# Designing a minibinder for a CheW-like domain-containing protein

The target is a CheW-like domain-containing protein from Virgisporangium.

Target sequence, possibly a single domain: MTVGGQALVFRADSHLAAIGVEHVTEVLRPLPVEHLAGVPPYIRGLCVLRGRPVPVVDVGLLLGGRRAPGDGRFVGVRTGPQTAALCVDTVVGIRDLPMDLLHDLSSVTGSPACTAVGAIGREPLLLLEAGRVVPDSVWDALEEAGPDG

Starting minibinder: MKIELYEKDGKEYLKVDIDDVESFKEAFKKAKELKEENGKVVKEYEYDDDEELRILDKDSIKEIKEEDIKDYDITIFEYLGNDLFAVSFKRR

In silico complex, binder last:
């Protein structure tokens, strides 16, 4: 759910994409990424964000495009109790996204993370769902010590 | 603590001398008051390569520590509503 309609807008490969600001924690320079085996190709590995290892999502690959060159920006996102980093090419800024510009999307990119399409000017914009940018299987593989009950 | 509206490159920011946790928390209270009184609308944010944009919520502000503040110039871009703030952290 997008609160107030405000989203952080960024570019990855040939796509313009956004995520609701309520899920964004920070935008920073790329961090070192340690490769992680056995994950989907769009999970580049782990980085250390504020002292915690988090998965790094290559948004270009997530959306069916090309691998990021790695000299852009990381966007920290929160999804429930978990945090991930989105590897993107550039960050455009924060925009209001009018609800009447959003269309149901699942067939546009083939990515389950993308839930709606809008536009800025003449350019299509893909709205990402923060809870879907990292597959549950990756979270399950990375799960820390179990809950205290 | 001195609170000013600061203009740079056609954009307005809330400039506050933030040097401890108390002044940090008070700055965000003031930023919320200014937005609610003036109805400012979020437009666009640009920042340098050496800046970190952070979206801080109520819990993040409550949990802030001196080590998070001491080496940074902090600029509050805007209160976004729902206890969220767009904030720049630029390392000194």
């Amino acid at each position: 759910m997008t609160v107030g309609g405000q989203a952080l807008v960024f570019r990855a490969d040939s796509h313009l994409a956004a995520i609701g600001v309520e899920h964004v924690t920070e935008v920073l320079r790329p961090l070192p990424v340690e490769h992680l085996a056995g994950v989907p190709p769009y999970i580049r590995g782990l980085c250390v964000l504020r002292g915690r290892p988090v998965p790094v999502v290559d948004v270009g690959l997530l959306l069916g495009g090309r691998r990021a060159p790695g000299d852009g920006r990381f966007v920290g996102v929160r999804t429930g109790p978990q945090t991930a980093a989105l590897c993107v090419d550039t960050v455009v800024g924060i925009r209001d996204l009018p609800m009447d510009l959003l269309h149901d999307l699942s067939s546009v990119t083939g990515s389950p993370a993308c839930t709606a399409v809008g536009a800025i000017g003449r350019e299509p914009l893909l709205l990402l769902e923060a809870g879907r940018v990292v597959p549950d299987s990756v979270w399950d593989a990375l799960e820390e010590a179990g809950p205290d009950g | 603590m001195k609170i000013e509206l600061y203009e740079k490159d056609g954009k307005e920011y809330l400039k506050v001398d933030i040097d401890d946790v108390e002044s940090f928390k008070e700055a965000f209270k003031k930023a919320k008051e200014l937005k609610e009184e003036n109805g400012k609308v979020v437009k666009e944010y640009e920042y340098d390569d050496d800046e970190e944009l952070r979206i801080l919520d109520k819990d993040s502000i409550k949990e802030i520590k001196e080590e998070d503040i001491k080496d940074y110039d902090i600029t509050i871009f805007e209160y976004l509503g729902n206890d969220l703030f767009a904030v720049s952290f630029k390392r000194r």

Every structure and outcome here is a computed prediction, with no experiment to confirm it.

## Round 1: E44Y, L53M and L80M

Q: Do E44Y, L53M and L80M make the binder stickier to the target?

A: No, it is predicted to be less sticky, and the starting design remains the incumbent, the best so far. The substitutions put an aromatic ring in a loop and flexible methionines in strands 3 and 4. Neither design can be placed reliably on the target, so contacts cannot explain the difference.

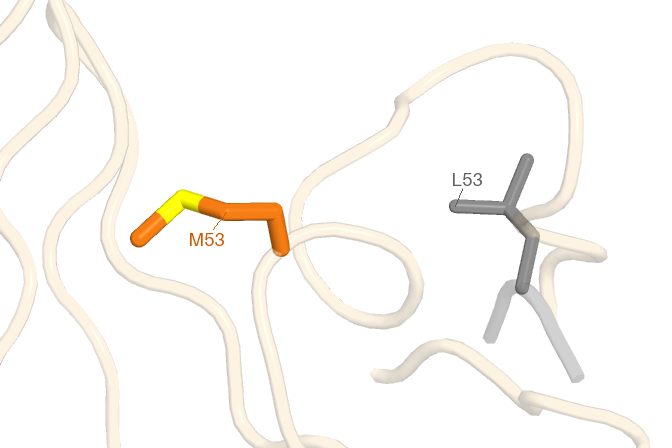
L53M, with the old binder laid onto the new pose, the old side chain gray and the new one orange; target residues, blue in close-ups, are too distant to be drawn. These views use one predicted model apiece and draw its polar contacts as dashes; a bond that most other predictions lack is treated as absent in the text.

## Round 2: K30Y, D49G and T75I

Q: Do K30Y, D49G and T75I favour or disfavour binding?

A: They favour predicted binding, and all three are carried forward. The binder now has a well-defined placement, with the backbone of its loop residue G49 hydrogen bonding to target R73. Glycine may let the loop bend into a shape that aspartate resists. Binder Y30 in helix 1 and I75 in strand 4 make no consistent contact, but the gain cannot be assigned to any one substitution.

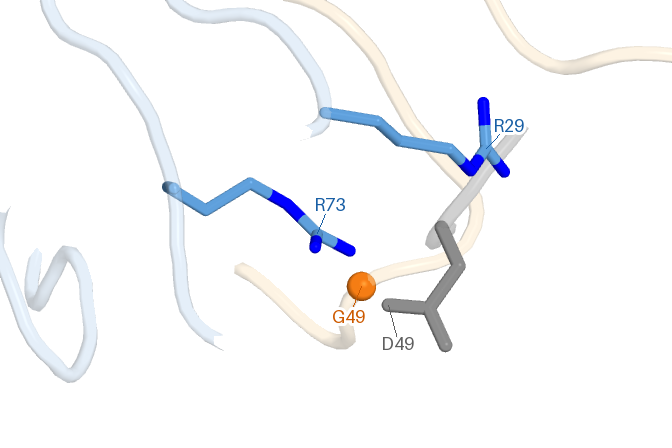
D49G, shown with target R29 and R73.

## Round 3: I55E

Q: Is I55E expected to enhance or reduce affinity?

A: It is expected to reduce affinity greatly, so I55 stays. This strand 3 residue rests against target V24 and T25 and forms a backbone-to-backbone hydrogen bond with the latter. With glutamate, the binder has no reliable placement. A likely reason is that a charged group is costly to bury where a hydrophobic side chain shelters the pairing of two strands.

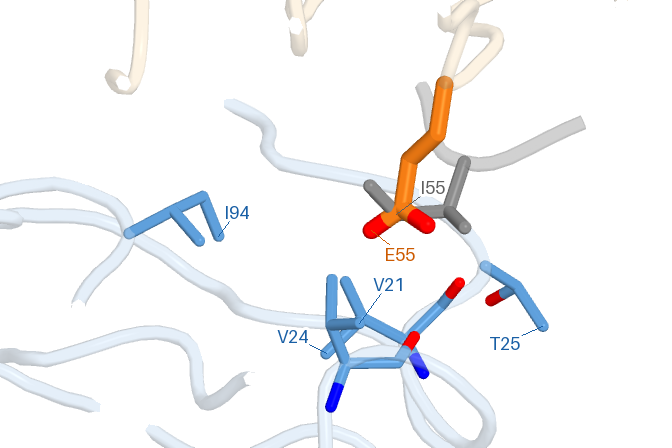
I55E, shown with target V21, V24, T25 and I94.

## Round 4: L53A and L80R

Q: After L53A and L80R, how does the binder compare with the incumbent?

A: It is predicted to bind far worse, and both are dropped. Binder L53 pairs its backbone with target V27 and nestles against that valine, while binder L80 meets target Q6, V21 and I94. The variant's position is uncertain. Alanine removes hydrophobic bulk and arginine brings charge to a largely nonpolar patch, so either could be responsible.

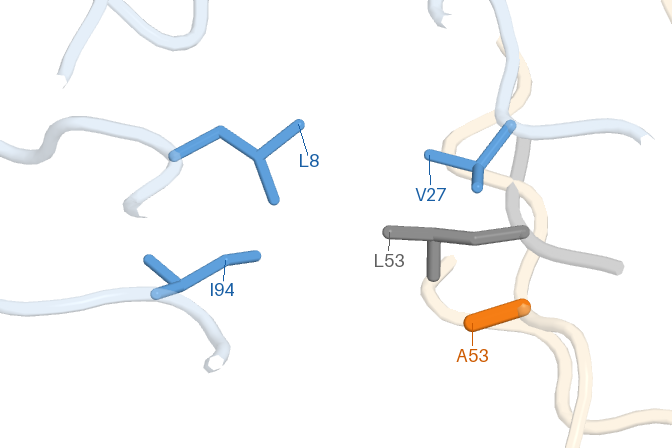
L53A, shown with target L8, V27 and I94.

## Round 5: D50N and L84Y

Q: Do D50N and L84Y bring a gain of affinity?

A: No, predicted affinity falls, and the incumbent stands. Binder loop residue D50 has a backbone hydrogen bond to target R29, and binder L84 in strand 5 only grazes target E22. The variant yields no trustworthy complex. Losing a negative charge near an arginine may matter, or the larger tyrosine may fit poorly.

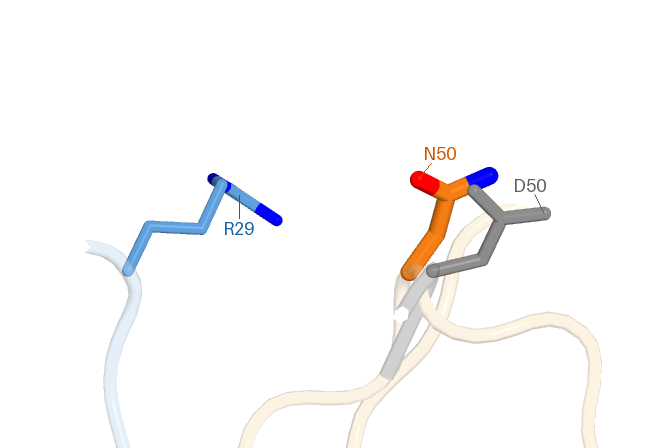
D50N, shown with target R29.

## Round 6: K43L and Y47K

Q: Would the variant with K43L and Y47K outcompete the incumbent for the target?

A: No, it is predicted to lose, and it is set aside. In the incumbent's loop, K43 forms a salt bridge with target D96, and Y47 lies against target V27, R73 and V91. The variant has no clear binding mode. Leucine cannot form that salt bridge, and lysine replaces a broad ring with a positive charge near target R73, both plausible costs.

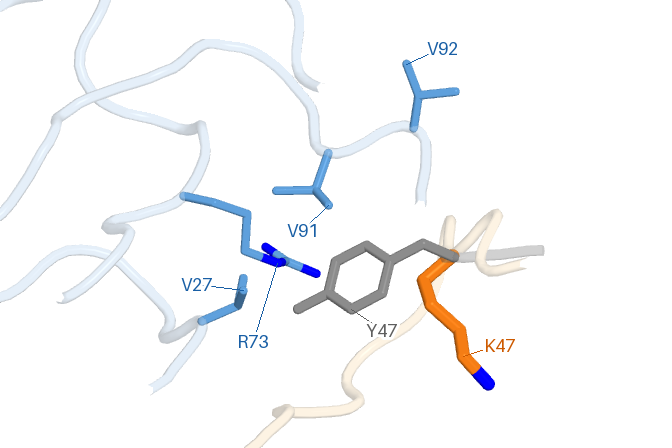
Y47K, shown with target V27, R73, V91 and V92.

## Round 7: L53Y, L80M and L84P

Q: Do L53Y, L80M and L84P make the binder stickier?

A: No, it is modelled as much less sticky, and none is kept. Binder L53 and L80 provide hydrophobic contact around target V27 and I94, while binder L84 brushes target E22. The variant cannot be positioned with confidence. Tyrosine may crowd the strand pairing, methionine may fit less snugly, and proline, lacking a backbone NH, may disrupt strand 5.

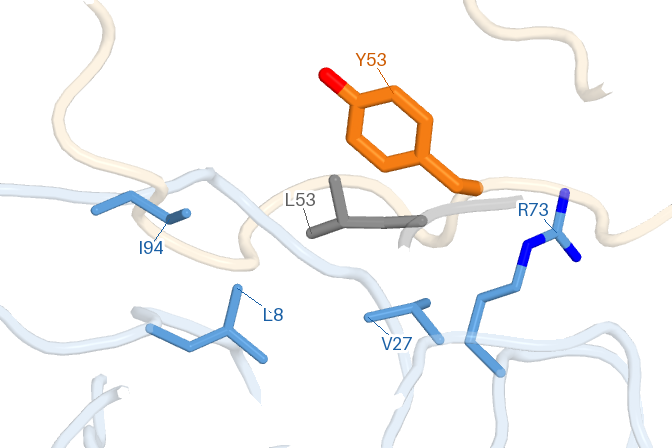
L53Y, with the variant laid onto the earlier design's pose, beside target L8, V27, R73 and I94.

## Round 8: K15E

Q: Does K15E favour or disfavour binding?

A: It strongly favours predicted binding and joins the incumbent. Neither lysine nor glutamate at this strand 2 position contacts the target consistently, but the interface shifts elsewhere. Binder V42 gains a backbone hydrogen bond to target Q6, binder E44 settles against target R95, and binder Y45 pairs its backbone with target I94. Binder L80 loses touch with target Q6 and V21. The charge reversal presumably acts indirectly, perhaps by changing how the loop sits.

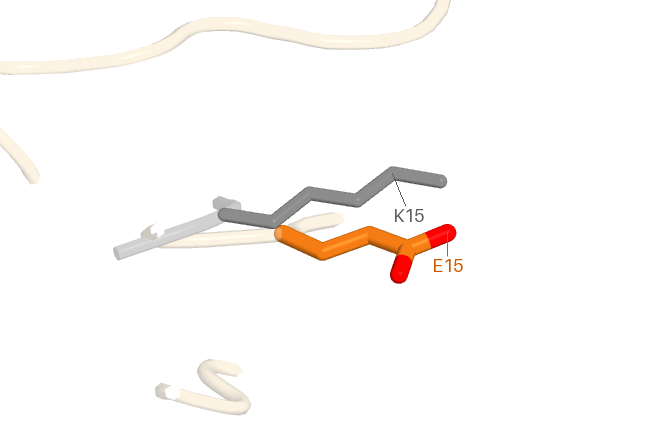
K15E, with the old binder laid onto the new pose and no target residue near enough to draw.

## Round 9: L53R and R54H

Q: Are L53R and R54H expected to enhance or reduce affinity?

A: They are expected to reduce it sharply, and both are discarded. Binder R54 in strand 3 leans on target E26 but also lies near the like charge of target R50. Histidine could ease that repulsion while weakening attraction to the glutamate. Meanwhile, L53R puts a charge where leucine meets target V27, probably a poor match. The variant offers no dependable contacts to separate these effects.

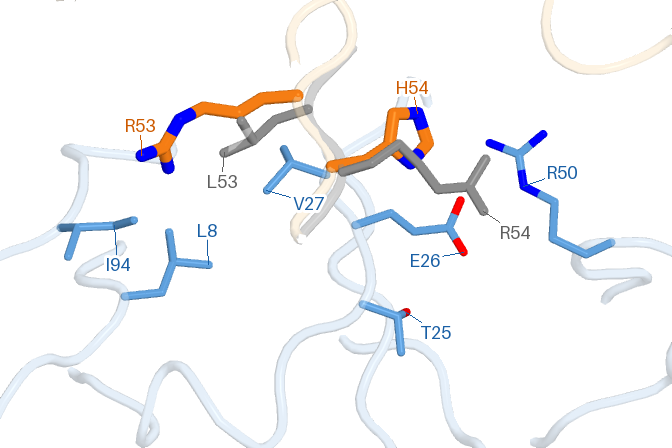
L53R and R54H, with the variant laid onto the earlier design's pose, beside target L8, T25, E26, V27, R50 and I94.

## Round 10: R54W, I55L and L80H

Q: Following R54W, I55L and L80H, how does binding compare with the incumbent's?

A: It is predicted to be far worse, so the incumbent holds. Binder R54 contacts target E26, binder I55 now sits against target V21 and V24, and binder L80 touches target I94. The variant finds no convincing placement. Tryptophan's bulk and lack of charge, leucine's different branching and histidine's polarity could each contribute.

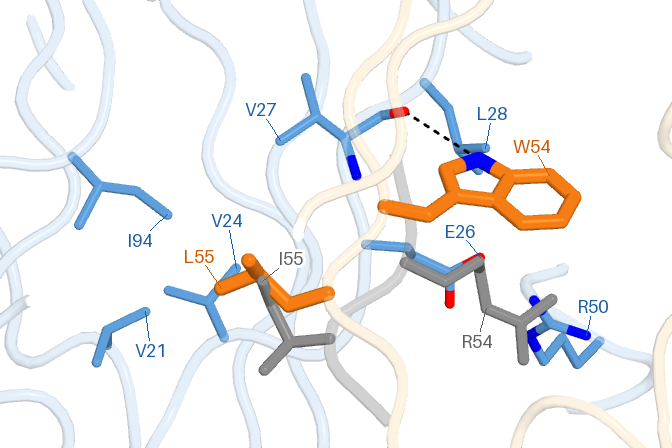
I55L and R54W, shown with target V21, V24, E26, V27, L28, R50 and I94.

## Round 11: E22D and E78L

Q: Are E22D and E78L a gain-of-affinity pair?

A: Yes, computed affinity improves, and both are adopted. E22D shortens an acidic side chain in helix 1, and E78L makes a strand 4 position hydrophobic. Neither site has a persistent target contact before or after, and binder I55 loses its contact with target V21. The contacts do not explain the gain, though an effect on the binder's own fold is possible.

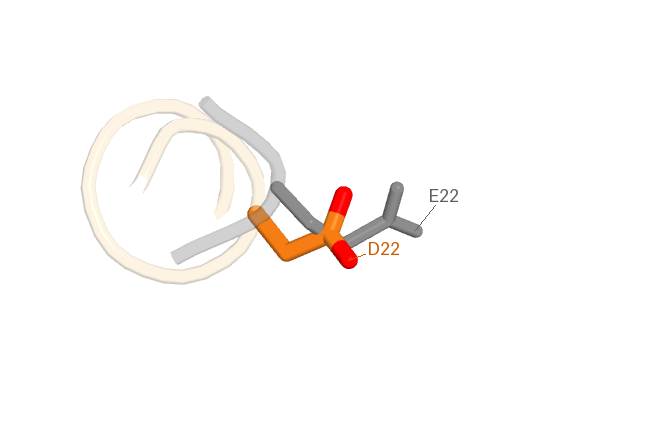
Binder substitution E22D, with no target residue near enough to draw.

## Round 12: L53N and A86V

Q: Would the variant with L53N and A86V outcompete the incumbent?

A: No, it is predicted to lose by a wide margin, and neither substitution is kept. Binder L53 lies against target V27, while binder A86 in strand 5 only just reaches target I94. The variant's binding mode is unresolved. Polar asparagine may be a poor partner for the target's valine, but the effect of enlarging binder position 86 is not isolated.

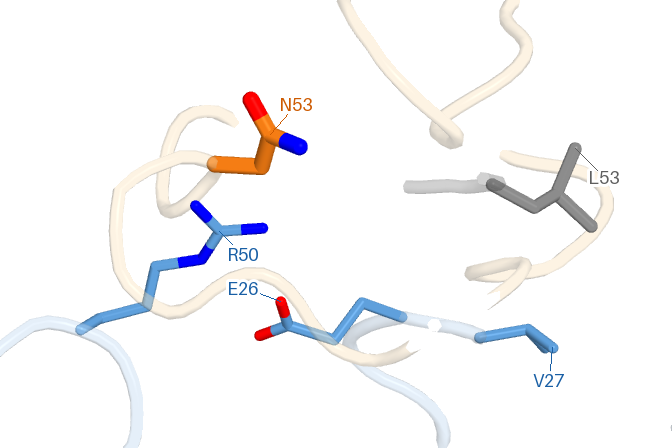
L53N, with the variant laid onto the earlier design's pose, beside target E26, V27 and R50.

## Round 13: E44M and Y45I

Q: Do E44M and Y45I make the binder stickier?

A: No, it is predicted to be far less sticky, and the incumbent remains. Binder E44 rests on target R95. Binder Y45 lies against target I94, pairs backbones with it and has a backbone hydrogen bond to target R95. The variant has no settled position. Removing the charge and the ring may undermine the loop shape that supports these bonds.

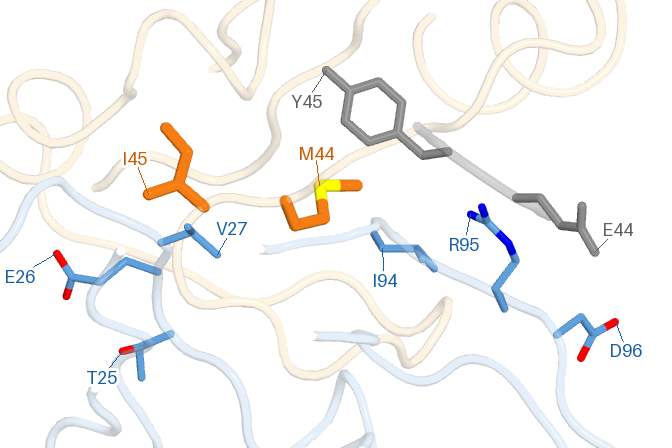
Y45I and E44M, with the variant laid onto the earlier design's pose, beside target T25, E26, V27, I94, R95 and D96.

## Round 14: E44D and L80Q

Q: Do E44D and L80Q favour or disfavour binding?

A: They strongly disfavour modelled binding and are dropped. The incumbent's E44 and L80 touch target R95 and I94 respectively, whereas the variant cannot be reliably placed. Aspartate keeps the charge but shortens the reach, and glutamine offers a polar amide to a hydrophobic partner. Either change could account for the loss.

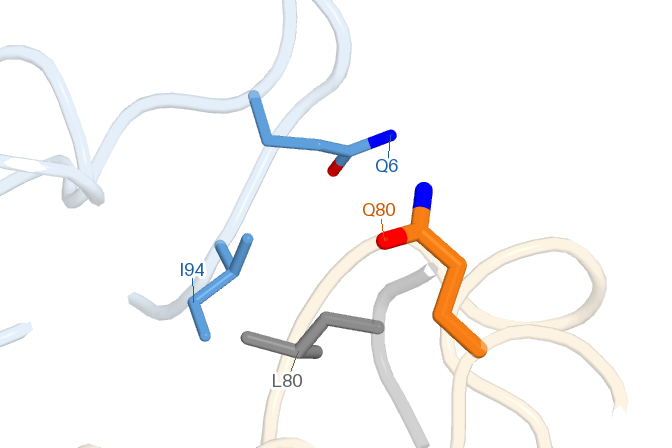
L80Q, shown with target Q6 and I94.

## Round 15: E44A, D50W and R91L

Q: Are E44A, D50W and R91L expected to be affinity-enhancing or affinity-reducing?

A: They are expected to be strongly reducing, and none is retained. Binder E44 and D50 contact target R95 and R29 respectively, while binder loop residue R91 has no regular target partner. No dependable complex emerges for the variant. Removing acidic groups near target arginines may weaken attraction, and tryptophan may be too bulky for the loop.

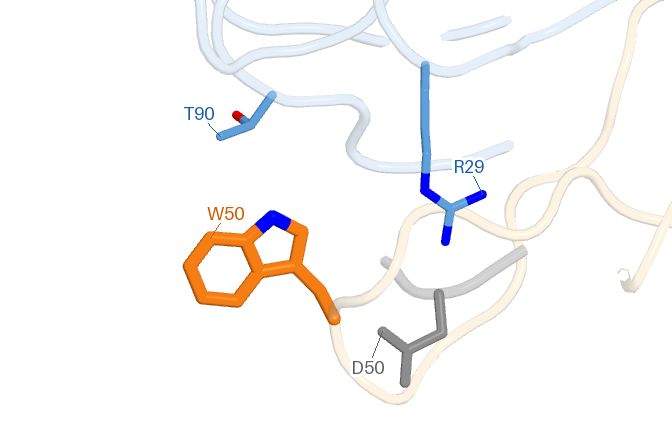
D50W, with the variant laid onto the earlier design's pose, beside target R29 and T90.

## Round 16: Y72F and A86L

Q: After Y72F and A86L, how does the binder compare with the incumbent?

A: It is predicted to bind better, and both are carried forward. Binder L86 sits against target I94, which alanine only skims, and binder I55 regains contact with target V21. Binder loop position 72 makes no lasting contact with or without its hydroxyl. Leucine plausibly fills a hydrophobic gap, although neither substitution is tested alone.

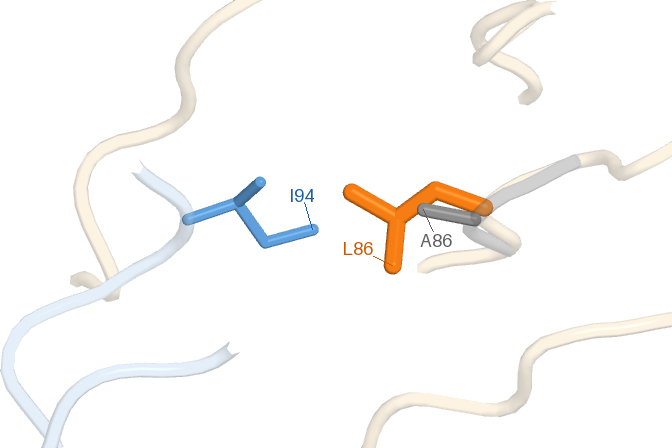
A86L, shown with target I94.

## The resulting design

The best design overall carries K15E, E22D, K30Y, D49G, Y72F, T75I, E78L and A86L. It is predicted to bind far better than the start, with a confidently modelled interface.

Final sequence: MKIELYEKDGKEYLEVDIDDVDSFKEAFKYAKELKEENGKVVKEYEYDGDEELRILDKDSIKEIKEEDIKDFDIIIFLYLGNDLFLVSFKRR

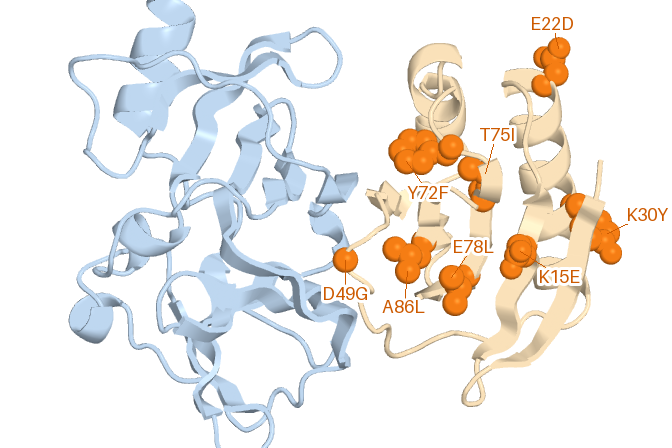
The whole final complex, with the target pale blue, the binder pale orange and side chains that differ from the start as orange spheres.

## What this target wants from a binder

The predictions favour backbone pairing along two stretches of the target. Binder L53 and I55 pair with target V27 and T25, and their branched hydrophobic side chains cover target V27, V21 and V24. Binder Y45 and Y47 pair with target I94 and V92, offering aromatic surface to target I94, V27 and V91. Leucines at binder positions 80 and 86 add nonpolar contact around target I94.

Polar contacts complete the modelled interface. Binder E44 lies against target R95, binder E46 forms a salt bridge with that arginine, and binder R54 forms one with target E26, suggesting glutamates at 44 and 46 and a positive charge at 54. Binder Y47 and G49 hydrogen bond to target R73, and binder V42 and K43 make backbone hydrogen bonds to target Q6. Away from the interface, the predictions strongly favour glutamate over lysine at binder position 15.

The clearest thing to avoid is glutamate at binder position 55. The predictions also disfavour every tested variant that replaces binder E44, Y45, Y47, D50, L53, R54 or L80, although those substitutions always come with others, so their individual costs remain uncertain.